The target is a DUF4178 domain-containing protein from Cyclobacteriaceae.

Target sequence: MRLTFIFLIIILFSGKAFSQKKVEQEKRIKKQDVPEIALDWLQDSFEGRKKVRWYQEISDQGLSFEAKFLWSGKFHSVEFDSLGKIEDVEIEIQQKEIGSETESNILSFLSTEYSEFRIERIQKQYSGDEDDLEEFFEEGEINSLTVRYEIEYIAKTASGNQTFWEGLFDQKGKIISKREIEIRIMDNLIF

Starting minibinder: DEIRISFEDDDDDIYYFRLYYDPDDGQYILIIRKYDRDYREYRYLIILDPDGDLFDYAIERRR

Here is the predicted structure of the unmutated complex.
């Protein structure tokens, strides 16, 4: 009975349009609206990538640009400032791709902070000098890049509430910052 | 113990489902991650009781 019920939930969600209002923070733009410096940087660092989607965001900090693409089987998100200068590269990875000492430190922090947690998504974030970033992604040269892990997880606090979080960890797995992701109730589902 | 399923639909959207049971609260937690064909990421958290009644749900904001 429980397996049949769980299977039905997955089928119903997959087959039905989920009429929930989604909050978008990015506007899709055409390649011609992207600073040439950003286009050139991406072309040099990820040679010949053709299926790239460009976005812009306007915030209190100004205009920024973001490229999203699949490269070597992994989702990439590359952010540029308003002038088209590279800011960072974020790559979704699996937990096993984190070094064992770094992973152990992350898991130790989470298990100390929460009674229960489950990691949902991991992004490896690279930042640093523009040329060092290009050389790393173009040729694999190891240099003075800043590496961080952005981890999204669901956790129970001491009060027992289920909450969704985003944590930023340094290369050794030490917490830099964390924030709770806002949750909104939409419509009831029939189950 | 959890169930994880992934697939690509006819519109090139890629879905990742994770479903598990939370015995402390007596409920199922279903997490759905979707990448659309423009690589926008969506997340859904769905919480159900064992009888299938909806307790709660949330939409993760895209970054």

Every structure and binding effect described here is computed rather than measured.

Adding L45Y to the binder should make binding weaker. The binder's Leu45, on its fourth strand, rests against the target's Ile154. With the bulkier, more polar tyrosine there, the model cannot settle on a reliable complex, so poor fit is only a guess. The starting design remains the parent, the best design so far and the base for each new mutant.

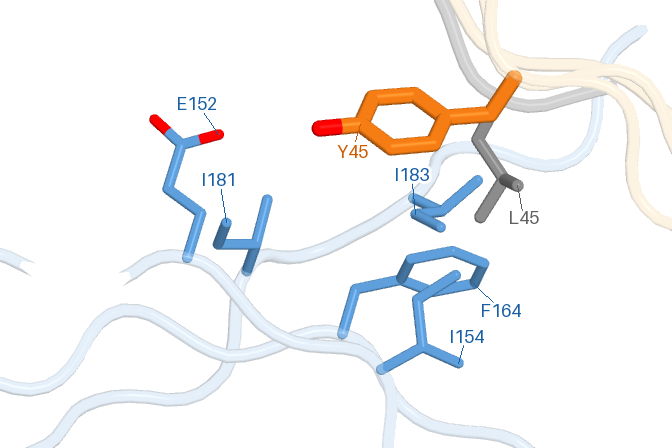
L45Y near the target's Ile154, Phe164 and Ile183, with the old side chain gray, the new one orange and target residues blue. Throughout, dashed lines are the polar contacts of just the one model drawn; the description keeps to bonds found in a majority of the models.

The R18L mutant is predicted to bind far more tightly than the parent. On the binder's second strand, Arg18 makes a salt bridge with the target's Glu120 and a hydrogen bond to the backbone of its Ile119. Leucine gives these up and lies against the target's Arg118. The binder shifts, and its Arg4 takes over the backbone bond while its Ile14 reaches the target's Phe75. The benefit may come from this resettling as much as from leucine itself. This mutant becomes the parent.

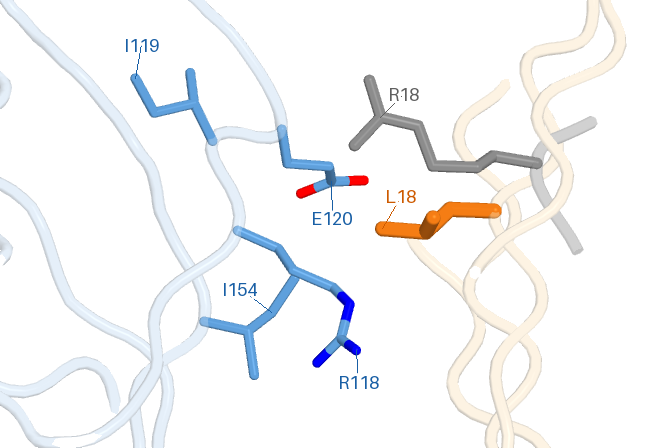
R18L beside the target's Arg118, Ile119 and Glu120.

After F17E, the binder is expected to show a large loss in affinity. Its Phe17 sits against Ile10 and Phe13 on a target helix, and the mutant has no dependable docking arrangement. Putting a charge against this greasy surface is probably costly.

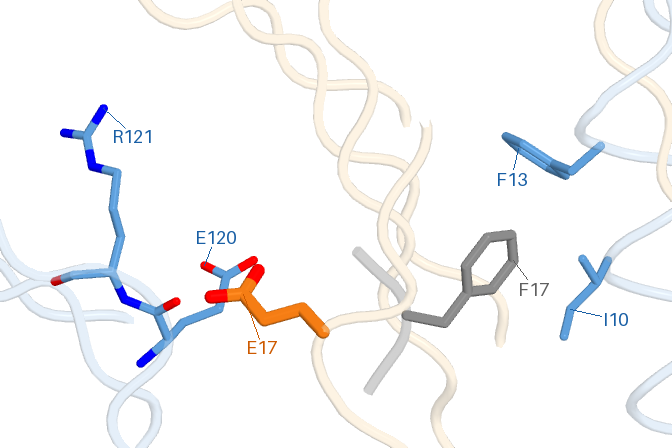
F17E laid onto the parent's pose, near the target's Ile10 and Phe13.

The mutant combining I31V and E41D is modelled as a much worse binder than the parent. The binder's Ile31 nestles among the target's Glu120, Ile154 and Phe164, while its Glu41 forms a salt bridge with the target's Arg121. Each mutation removes a carbon, and no convincing pose emerges. Lost reach could matter at either site.

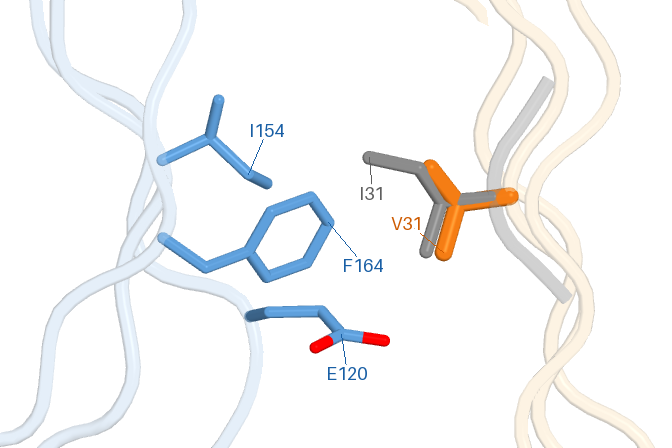
I31V laid onto the parent's pose, near the target's Glu120, Ile154 and Phe164.

The model suggests that L18F with L48F leaves affinity far lower than before. The binder's Phe18 still meets the target's Arg118, and its Phe48 keeps the target's Ile9 while adding Phe5. These contacts do not explain the drop, though either ring might be awkward to accommodate.

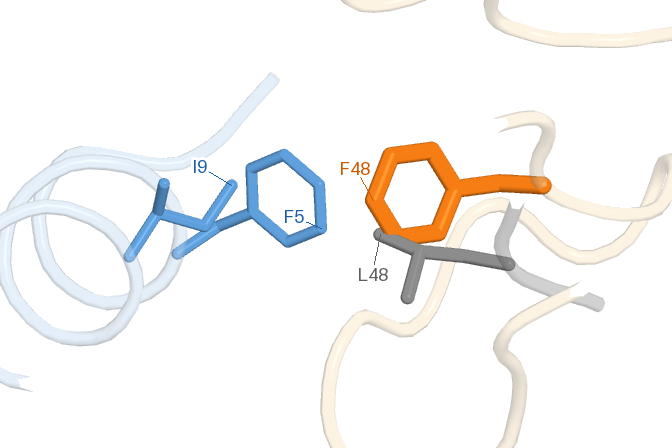
L48F beside the target's Phe5 and Ile9.

Adding Y20W and L54I should make binding tighter. The binder's Tyr20 lies against the target's Arg118 and hydrogen-bonds to its Gln162. Tryptophan keeps Arg118 and trades Gln162 for Ile154, a hydrophobic partner that plausibly suits the broader ring. Binder position 54 has no lasting target contact before or after, but its contribution cannot be separated out. Both mutations carry forward.

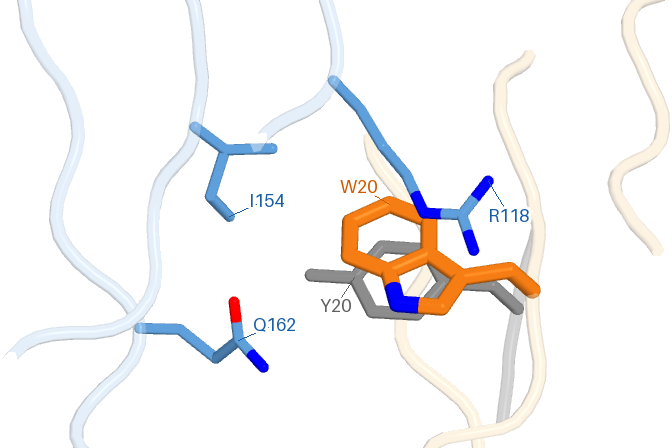
Y20W among the target's Arg118, Ile154 and Gln162.

The mutant with D24E and I29V is predicted to bind about as tightly as the parent. In a binder loop, Glu24 behaves like the aspartate it replaces, pairing with the target's Lys156 while sitting near the like-charged Glu116. The binder's Val29 only grazes the target's Gln162, where isoleucine made firmer contact. The parent stays.

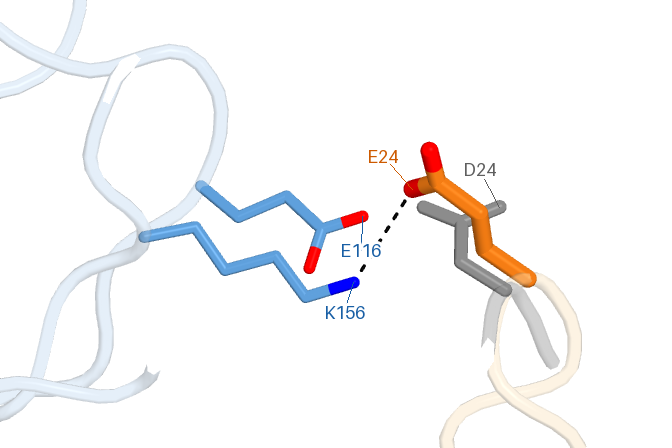
D24E near the target's Glu116 and Lys156.

After R43A, the binder is expected to lose affinity. Arg43, on its fourth strand, makes salt bridges to the target's Glu120 and Glu152 and leans on its Phe164. Alanine reaches none of them. The arginine's attractions apparently outweigh any repulsion from the target's nearby Arg121.

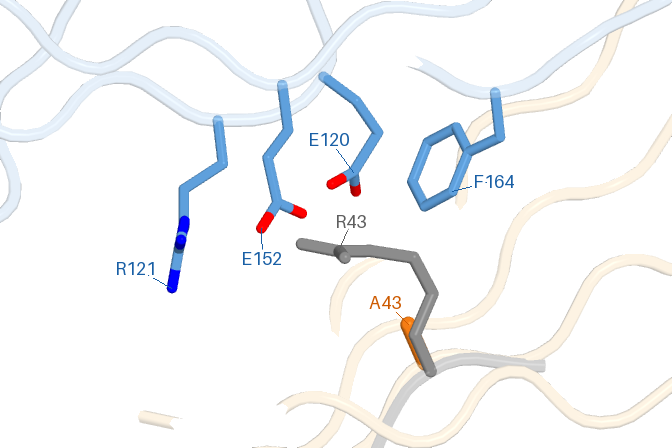
R43A near the target's Glu120, Arg121, Glu152 and Phe164.

With D56L and A58E, the mutant is modelled as a better binder than the parent. On the binder's fifth strand, Asp56 has no consistent partner, whereas leucine tucks against the target's Phe13, Met186 and Phe191. The binder repositions, and its Leu56 and Glu58 form backbone-to-backbone hydrogen bonds with the target's Met186 and Arg184, respectively, the latter replacing Ala58's packing on Ile183 and Arg184. Covering a hydrophobic patch and pairing the backbones could both help, so the credit belongs to the pair. This mutant is the new parent.

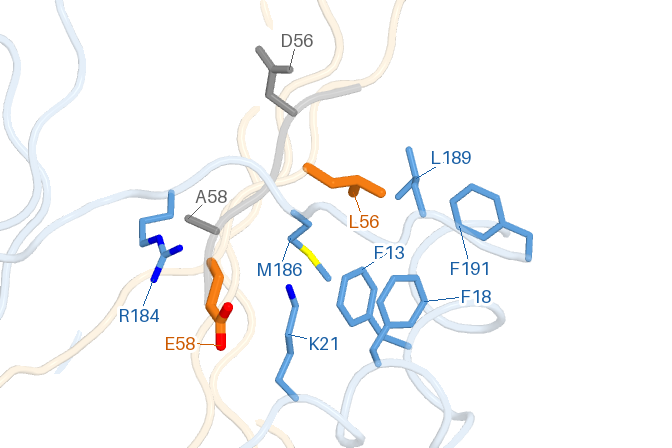
D56L and A58E near the target's Phe13, Arg184, Met186 and Phe191.

The model suggests that S6A leaves affinity about where it was. Neither serine nor alanine at this spot on the binder's first strand engages the target, which fits the lack of effect. The mutation is not kept.

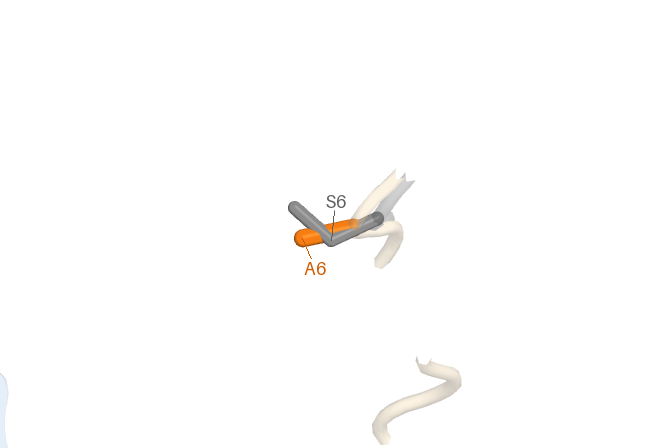
S6A, with no target residue close enough to draw.

Adding Y39S should make binding weaker. The binder's Tyr39 lies among the target's Lys51, Arg53, Lys68, Phe69 and Phe75, a good setting for a ring that can meet both aromatic groups and the long stems of basic side chains. Serine merely brushes the target's Tyr55 and Lys68, and the binder's Ile14 and Tyr16 also lose hold of Phe75. The ring seems to anchor this region.

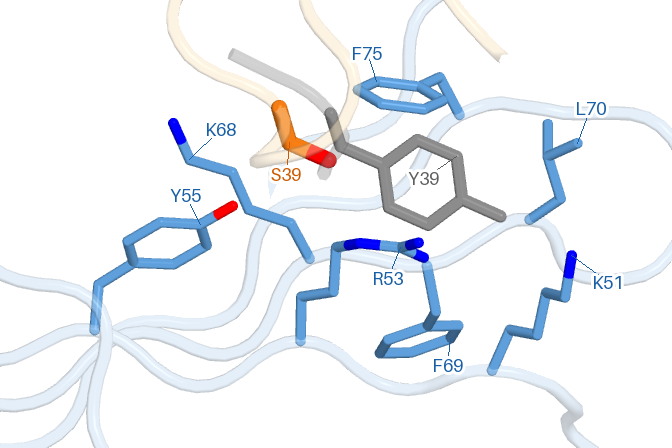
Y39S near the target's Lys51, Arg53, Lys68, Phe69 and Phe75.

The mutant carrying E2D and L45Y is predicted to bind less tightly than the parent. The binder's Asp2 preserves the salt bridge that glutamate makes with the target's Arg118. At binder position 45, tyrosine keeps the target's Ile183 but swaps Ile154 for Phe164. Since L45Y also lowers predicted affinity on its own, it is the likelier cause.

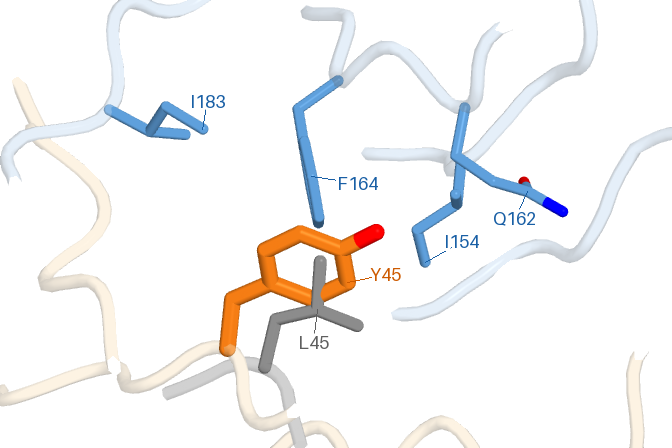
L45Y among the target's Ile154, Phe164 and Ile183.

After E2D and I14H, the binder is expected to roughly match the parent in affinity. Its Asp2 again pairs with the target's Arg118, and its His14 rests on the target's Phe75 as isoleucine does. Retaining both contacts may be why little changes, and the result points further toward L45Y in the previous mutant. Neither mutation is adopted.

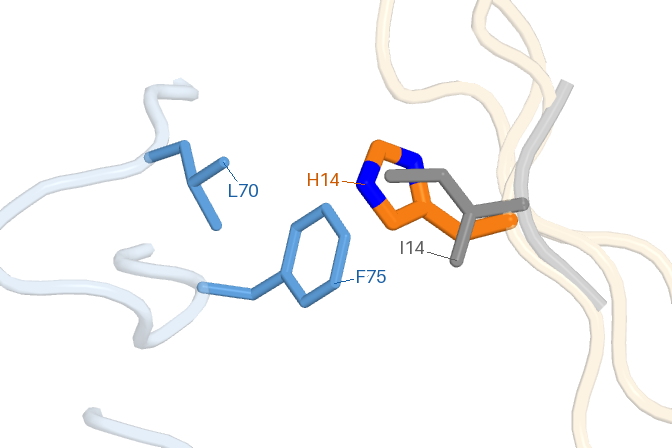
I14H beside the target's Leu70 and Phe75.

The mutant with Y42H and L45Y is modelled as a worse binder than the parent. The binder's Tyr42 only skims the target's Lys21, while histidine hydrogen-bonds to the target's Gln20 and contacts its Lys22. The binder's Tyr45 again leaves Ile154 for Phe164 on the target. Any benefit from histidine is not enough, and the recurring pattern suggests that leucine fits position 45 better.

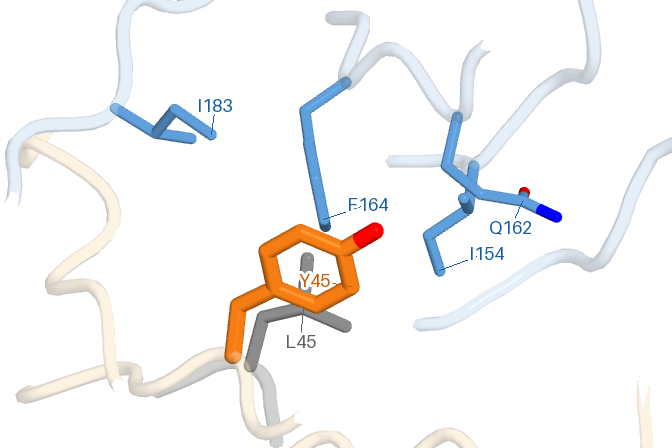
L45Y with the target's Ile154, Gln162, Phe164 and Ile183.

The model suggests that Y16Q with Y44E leaves affinity far lower than before. The binder's Tyr16 lies on the target's Phe75, which glutamine hardly reaches. Its Tyr44 contacts the target's Phe13, Phe18 and Met186, and glutamate keeps only Phe18. Both mutations replace a ring with a polar group against a nonpolar surface, so either could drive the loss.

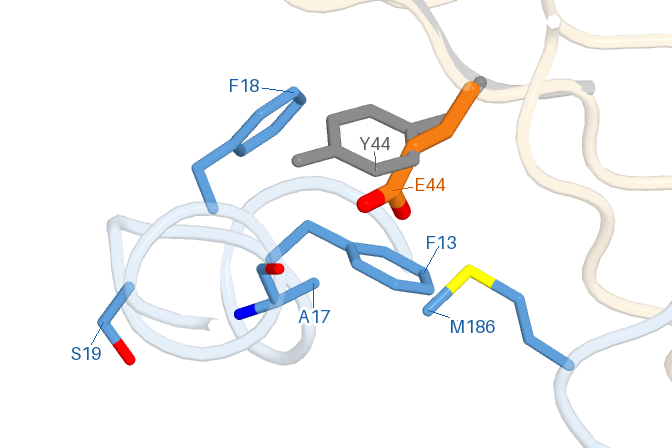
Y44E near the target's Phe13, Phe18 and Met186.

The best design overall carries R18L, Y20W, L54I, D56L and A58E. It has a confidently modelled interface and is predicted to bind far better than the starting design.

Final minibinder: DEIRISFEDDDDDIYYFLLWYDPDDGQYILIIRKYDRDYREYRYLIILDPDGDIFLYEIERRR

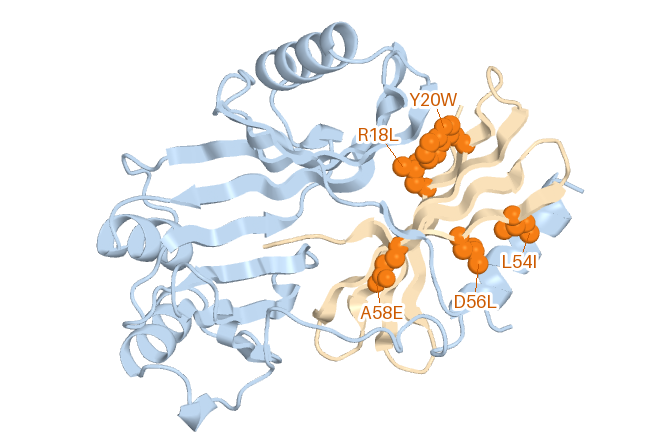
The final complex, with the target pale blue, the binder pale orange and side chains that differ from the start as orange spheres.

The predictions favor a binder that covers the target's hydrophobic patches with well-fitted side chains. The binder's Phe17 covers Ile10 on the target helix, and its Tyr44 and Leu56 meet the target's Phe13 and Met186. Around the target's Ile154, the favored binder residues are Trp20, Ile31 and Leu45, with leucine preferred over arginine at nearby position 18. Binder position 39 wants a large side chain such as tyrosine beside the target's Phe69 and Phe75. Of these preferences, those at 17, 18, 39 and 45 rest on single mutations, while the others come from pairs.

Polar contacts complete the favored interface: the binder's Arg43 reaches the target's Glu120 and Glu152, and its fifth strand pairs with the target backbone at Arg184 and Met186. Binder positions 2, 6, 14, 24 and 29 appear to tolerate the changes tried. The predictions argue against putting charge on the hydrophobic patches, trimming positions 39 or 43 to small residues, and assuming that a bigger ring always helps, particularly tyrosine at 45 or phenylalanines at 18 and 48 together.